Interviewer: The target is an HD-GYP domain-containing protein from unclassified Bdellovibrionales, possibly a single domain of it: MNWEQIPEWAQAVAHSLLKALKQRDAYTYGHSLRVAHHSQLLGEAAGLNAFDQRCVEFASLFHDLGKIGIPDSVLLKPARLDAYEEAIIRAHPIKSEDILGPLAHIPIFASALPGIRHHHERIDGGGYPDGLIGEDIPLASRIILISDTFDAMTTTRPYRAGLPFERAYKELVQFAGTQFDFQLVKLFIRAHPTWKQMENEHVEEAVFGDLQRVA

The starting design is a 73-residue minibinder: SRERARQLLELGAFLYNVRKSNEGKNVDIDYEDLKDFSEDEFDDFLEIYAEVMDNDDPELFEAFREIWQELKQ

Modelled complex:
Amino acid sequence: MNWEQIPEWAQAVAHSLLKALKQRDAYTYGHSLRVAHHSQLLGEAAGLNAFDQRCVEFASLFHDLGKIGIPDSVLLKPARLDAYEEAIIRAHPIKSEDILGPLAHIPIFASALPGIRHHHERIDGGGYPDGLIGEDIPLASRIILISDTFDAMTTTRPYRAGLPFERAYKELVQFAGTQFDFQLVKLFIRAHPTWKQMENEHVEEAVFGDLQRVA
Amino acid sequence: SRERARQLLELGAFLYNVRKSNEGKNVDIDYEDLKDFSEDEFDDFLEIYAEVMDNDDPELFEAFREIWQELKQ
Repeated sequence: MNWEQIPEWAQAVAHSLLKALKQRDAYTYGHSLRVAHHSQLLGEAAGLNAFDQRCVEFASLFHDLGKIGIPDSVLLKPARLDAYEEAIIRAHPIKSEDILGPLAHIPIFASALPGIRHHHERIDGGGYPDGLIGEDIPLASRIILISDTFDAMTTTRPYRAGLPFERAYKELVQFAGTQFDFQLVKLFIRAHPTWKQMENEHVEEAVFGDLQRVA
Repeated sequence: SRERARQLLELGAFLYNVRKSNEGKNVDIDYEDLKDFSEDEFDDFLEIYAEVMDNDDPELFEAFREIWQELKQ
């Protein structure tokens, strides 16, 4: 399912929320686009049908929306977070869910919310917010966590160069079966080298191109 | 554990492919293809794994060799 299957007014609201996120933090916006693209491709590699691939892509777009509600002193801190600050930022999945909650009567938003809420759950149950274990974690959440972690490691920031892909693969392998779903890591490492690497503006066109054609 | 070692060996096959591709070689093996490796090829595999993973744990590599020998039978 592409963007064309979401009511036009809901598409406009979704775009406005993402534009608000962009104004708050351009890095988080670009990150969300790349994670959505990778998560859709990982879902494809995992055998998801077109509808479920779009649900995962959609959940990925909004997974960090709740960062709008995280104070600048935490979100933008140029150093390690202490335990208190870490607890503050760990609320962003619930905040993302809360922001989208009024749209939950629309099927695509309803389908996306579990993926968003649980995208920091770990296979071993050590994640958040609910401490879900293994396959109790929504598949979309397990996909997003891999894409999210990979993008965070490999994307160059003003203050830090991104890691080479091989170093990021090492991290995924090291924590496969504990932090990450083992089968999804396997699929990611096999498939990712075959994916076309795109600049942010091209990723944005890929994600939103169908919406422009309908409007 | 032995199951953990098997999991890492399976993922190691894909790390091996990535490293060989970066060297310009056209290699696309999976876990089952390891059974066809010579002793020298499996030693090369272990060297690549140690370099990529920053991990040359003797107990882990012993487990890898045991699993590999079972695959060959």

Where do they meet?

Designer: On a mostly helical patch of the target, where hydrophobic Tyr169, Val173 and Phe182 lie among charged Glu166, Lys170, Lys186 and Arg190. The binder mainly uses its first and third helices. Residues numbered above 73 are always the target's. All structures and binding outcomes here come from computer models, not measurements.

Interviewer: What happens with binder Leu8 to Ile and Asp28 to Asn?

Designer: The pair ranks lower than the baseline, our best design so far. Either side chain at position 8, in helix 1, only grazes target Val173. Loop residue Asp28 brushes Arg190, while Asn makes no lasting contact. Losing a negative charge near arginine may hurt, but the edits aren't separated.

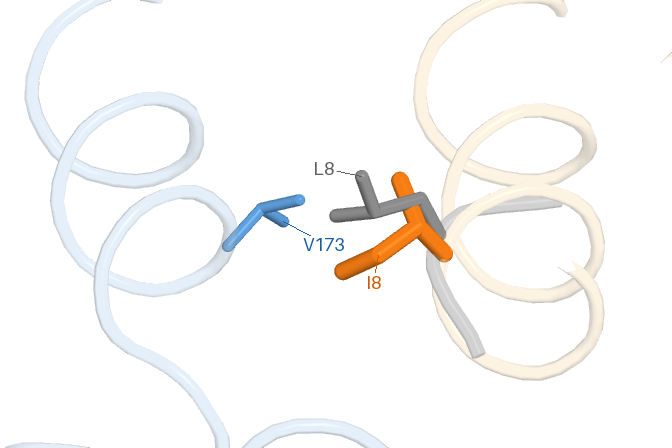
Leu8 to Ile beside Val173, with the old side chain gray, the new one orange and target residues blue. Dashes in these pictures mark polar contacts in a single prediction; the text counts only contacts that most of the models share.

Interviewer: And Arg19 to Gln?

Designer: Computed binding goes down sharply. Arg19, in helix 1, forms a salt bridge with target Glu166, which shorter, neutral Gln does not hold. Binder Val52 loses its contacts too, and a new hydrogen bond from Asn22 to Glu166 apparently cannot compensate.

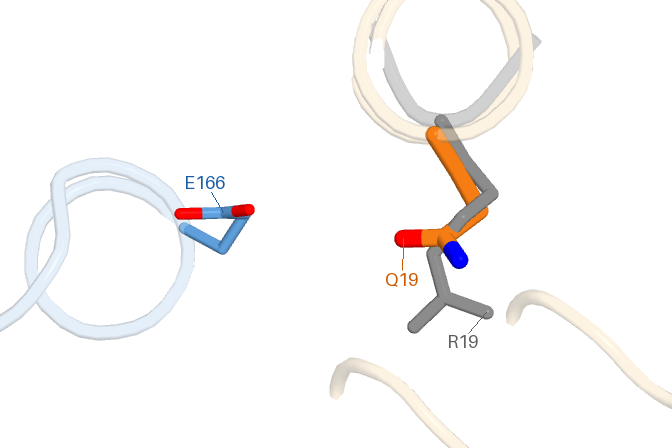
Arg19 to Gln, with target Glu166.

Interviewer: What about Glu3 to Lys with Ala5 to Leu?

Designer: Predicted affinity is much lower. Neither helix 1 position has a steady target contact before or after. Elsewhere, Glu10's packing on Lys186 and backbone hydrogen bonds to Arg167 disappear, but the contacts don't reveal why.

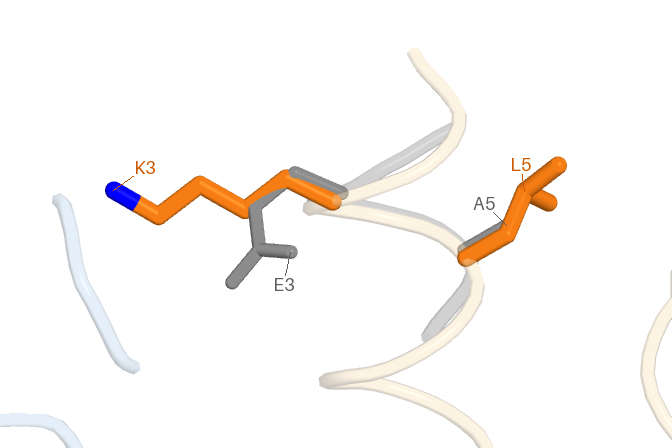
Glu3 to Lys and Ala5 to Leu, with no target residue close enough to draw.

Interviewer: Leu11 to Val, together with Met53 to Lys?

Designer: That ranks far lower, with no reliable binding pose. Leu11 in helix 1 lies against target Val173, Phe182, Val185 and Lys186, and Met53 in helix 3 against Lys170, Val173 and Gln174. Val shortens one hydrophobic contact, while Lys brings positive charge near Lys170. Either could be responsible.

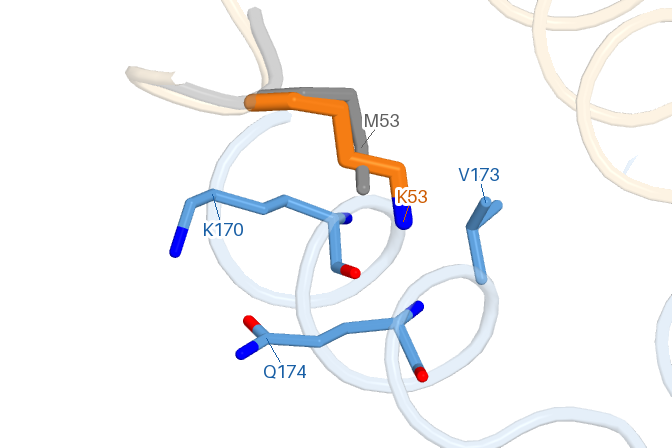
Met53 to Lys, overlaid on the baseline pose, with target Lys170, Val173 and Gln174.

Interviewer: How do Phe14 to Tyr and Arg19 to Asn fare?

Designer: They are predicted to be deleterious. In helix 1, Tyr14 rests on target Lys186 and Arg190 just as Phe does, but Asn19 gives up the Glu166 salt bridge. That loss is the likelier cause, given the Gln result.

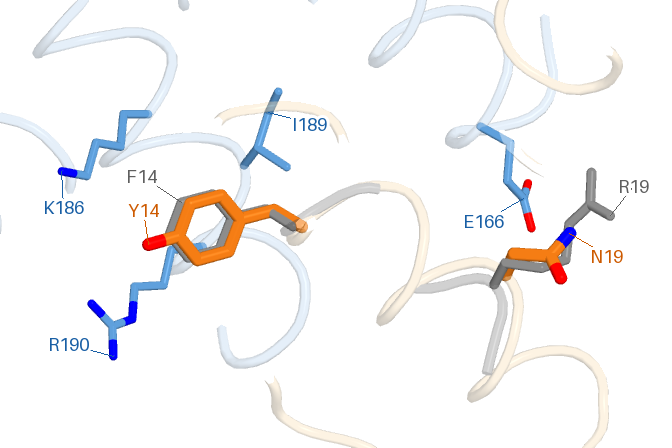
Phe14 to Tyr and Arg19 to Asn, with target Glu166, Lys186, Ile189 and Arg190.

Interviewer: Take Leu15 to Val with Asn22 to Glu.

Designer: Computed binding goes down a long way. Both sit in helix 1. Leu15 packs against target Val173, which the shorter Val scarcely reaches. Asn22 lightly touches Glu166, so Glu puts like charges together. Both edits plausibly cost something.

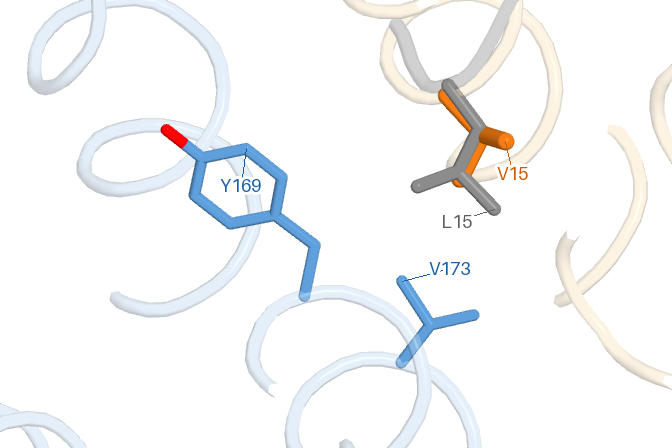
Leu15 to Val, with target Tyr169 and Val173.

Interviewer: What does Met53 to Tyr do?

Designer: It is predicted to be strongly deleterious, and the binder finds no dependable pose. Flexible Met fits along target Lys170, Val173 and Gln174, where a rigid ring may be too bulky.

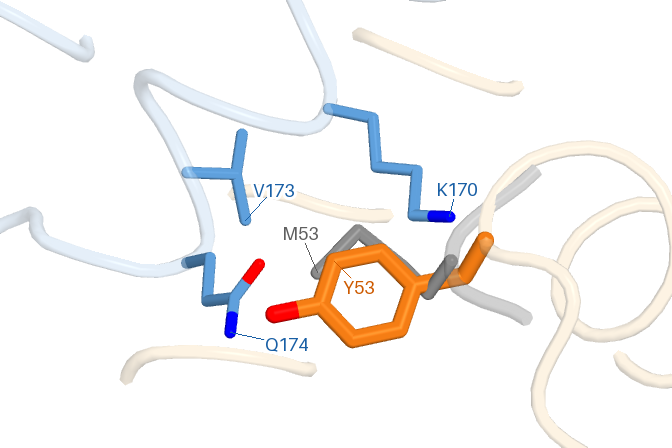
Met53 to Tyr, with target Lys170, Val173 and Gln174.

Interviewer: And Val52 to Phe with Asn55 to Asp?

Designer: This ranks higher and becomes the baseline. Val52, in helix 3, touches target Glu166 and makes a backbone hydrogen bond to Arg167. Phe loses that bond but spreads across Glu166, Tyr169 and Lys170. Binder Asn22 gains a hydrogen bond to Glu166, while Glu51 and Asp54 let go of Arg167. Loop position 55 has no steady contact either way, so broader packing by the ring is the likely benefit, though it isn't tested alone.

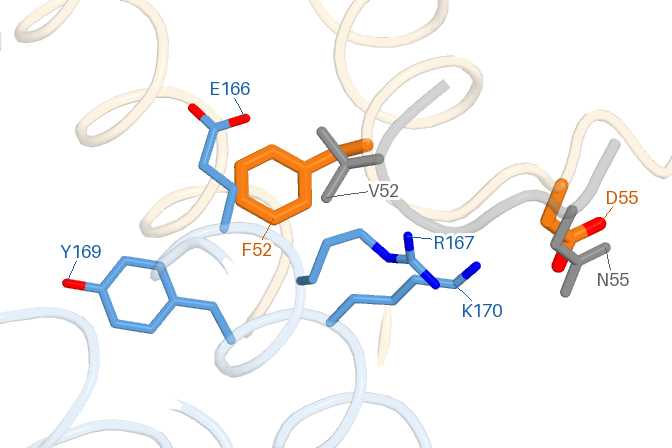
Val52 to Phe and Asn55 to Asp, with target Glu166, Arg167, Tyr169 and Lys170.

Interviewer: From that baseline, what about Val18 to Glu?

Designer: Predicted affinity is far lower, and the pose becomes uncertain. Val18, in helix 1, sits against target Tyr169. Glu probably forces a charge into a hydrophobic contact, close to the already negative Glu166.

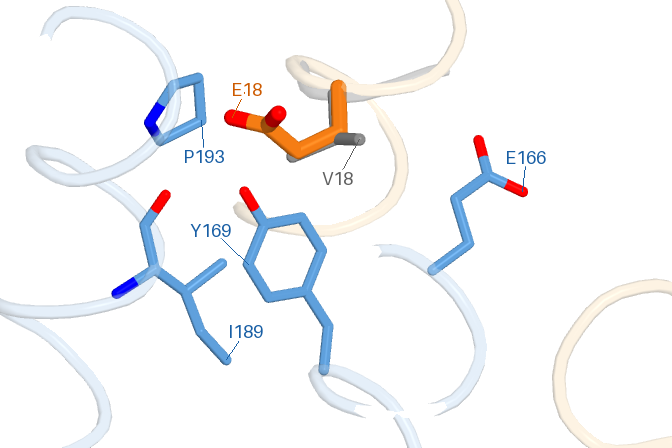
Val18 to Glu, overlaid on the baseline pose, with target Glu166, Tyr169, Ile189 and Pro193.

Interviewer: Arg6 to Lys?

Designer: It is predicted to be roughly neutral, so the baseline stays. This helix 1 position keeps its charge and has no lasting target contact with either residue. Binder Glu10 stops packing on Lys186, at little apparent cost.

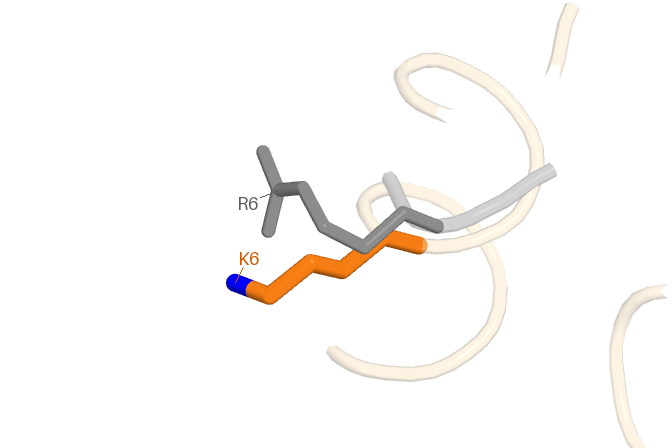
Arg6 to Lys, with no target residue near enough to show.

Interviewer: How about Gln7 to Asn with Leu11 to Lys?

Designer: The pair ranks much lower and yields no trustworthy pose. Both original helix 1 residues lean on target Phe182. Asn has less reach, and Lys puts a charge into Leu11's hydrophobic seat beside Val173. Burying that charge seems the larger problem, though this step cannot show it.

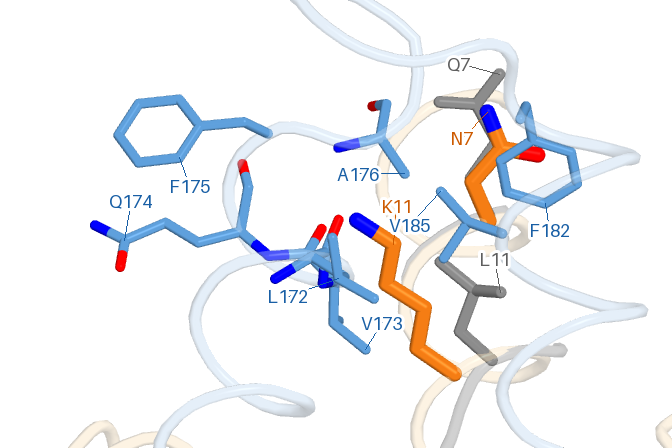
Gln7 to Asn and Leu11 to Lys, overlaid on the baseline pose, with target residues including Val173, Phe182 and Val185.

Interviewer: And Glu10 to Val with Phe14 to Arg?

Designer: Computed binding goes down steeply, again without a settled pose. Glu10 packs on target Phe182 and forms a salt bridge with Lys186, while Phe14 now covers Lys186, Ile189 and Arg190. Removing an acid and adding a base opposite these positive residues probably turns attraction into repulsion.

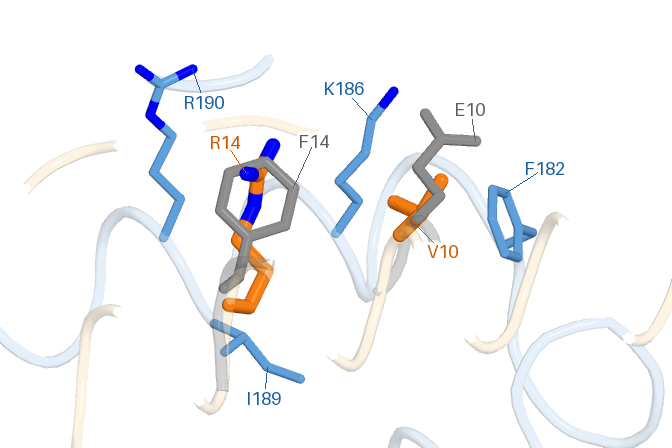
Glu10 to Val and Phe14 to Arg, overlaid on the baseline pose, with target Phe182, Lys186, Ile189 and Arg190.

Interviewer: What does Leu15 to Val do by itself?

Designer: Predicted affinity is much lower. In this baseline Leu15 reaches both Val173 and Ile189 of the target, whereas Val only skims Val173. Shortening this side chain is costly even without the Asn22 edit, presumably because it leaves a gap.

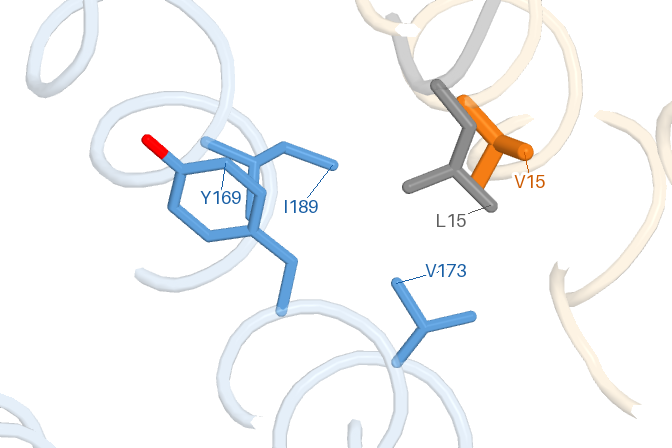
Leu15 to Val, with target Tyr169, Val173 and Ile189.

Interviewer: And Phe14 to Glu?

Designer: It is predicted to be beneficial and joins the baseline. Glu keeps Phe's packing on target Lys186, Ile189 and Arg190, and adds a salt bridge with Arg190. The backbone of binder Ile29 also gains a hydrogen bond to Arg190. Glu seems to supply both enough length to pack and a complementary charge.

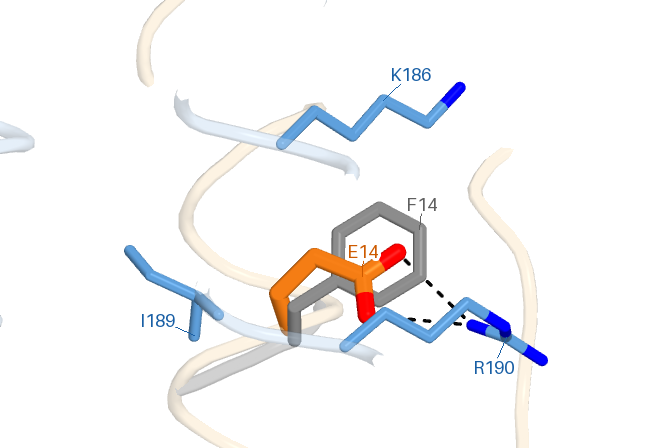
Phe14 to Glu, with target Lys186, Ile189 and Arg190.

Interviewer: What about Glu14 to Asp with Arg19 to Lys?

Designer: That ranks lower, although both charges are preserved. Asp14 forms salt bridges with target Lys186 and Arg190 but loses Glu's packing. Lys19 still pairs with Glu166, and binder Asp30 gains a bridge to Lys186. Charge alone seems insufficient: the lost packing, Lys's different geometry, or both may matter.

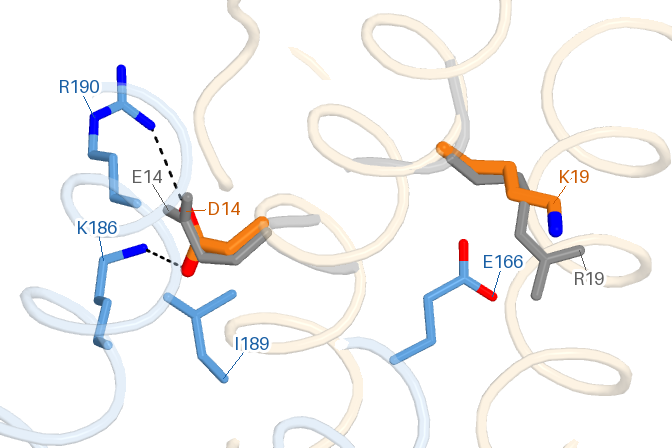
Glu14 to Asp and Arg19 to Lys, with target Glu166, Lys186, Ile189 and Arg190.

Interviewer: Leu11 to Tyr with Glu14 to Trp?

Designer: Computed binding goes down heavily, and the binder adopts a different pose. Both positions leave their usual partners. Tyr11 lies on target Arg160 and hydrogen bonds to Ala161's backbone, while Trp14 meets Met153, Arg160 and Leu163. The rings may not fit the original site, and the Arg190 salt bridge is gone.

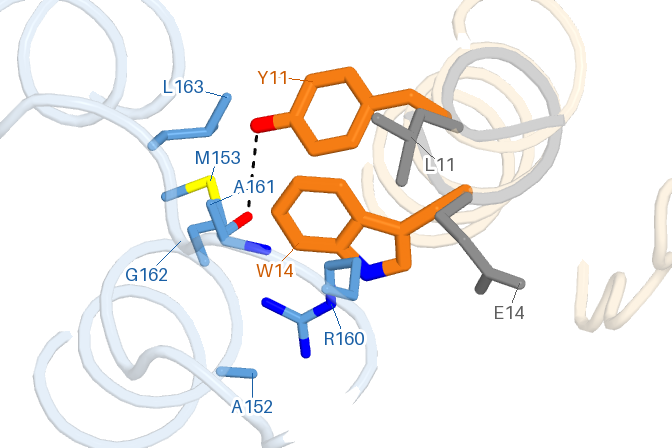
Leu11 to Tyr and Glu14 to Trp, with the old binder overlaid on the new pose and target residues including Met153, Arg160, Ala161 and Leu163.

Interviewer: Which design is best overall?

Designer: The one carrying Val52 to Phe, Asn55 to Asp and Phe14 to Glu. It ranks far higher than the start, with a confidently predicted interface.

Its sequence is: SRERARQLLELGAELYNVRKSNEGKNVDIDYEDLKDFSEDEFDDFLEIYAEFMDDDDPELFEAFREIWQELKQ

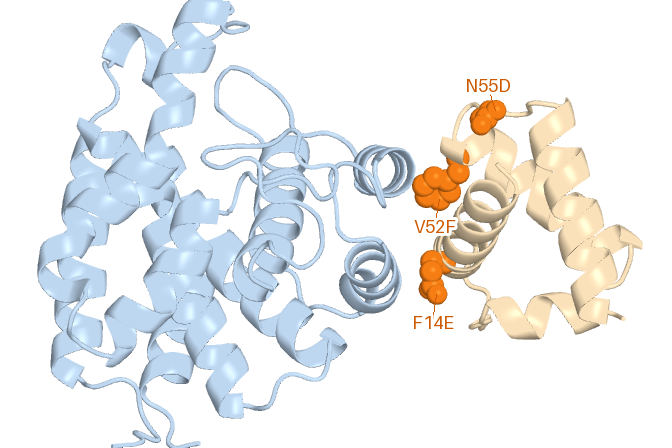
The final complex, with the target pale blue, the binder pale orange and side chains changed from the start as orange spheres.

Interviewer: So what does this target want from a binder?

Designer: The predictions favor a well-fitted hydrophobic center flanked by complementary charges. In the center, they favor binder Leu11, Leu15 and Met53 around target Val173, with Val18 and probably a Phe at 52 against Tyr169. On the flanks, they favor Arg19 opposite Glu166, and acids long enough to pack, Glu10 and Glu14, opposite Lys186 and Arg190.

They argue against shortening Leu15, putting a ring at 53, charging the hydrophobic positions or neutralizing Arg19. Variants that replace Leu11 or bring like charges together also rank lower, though always alongside another edit.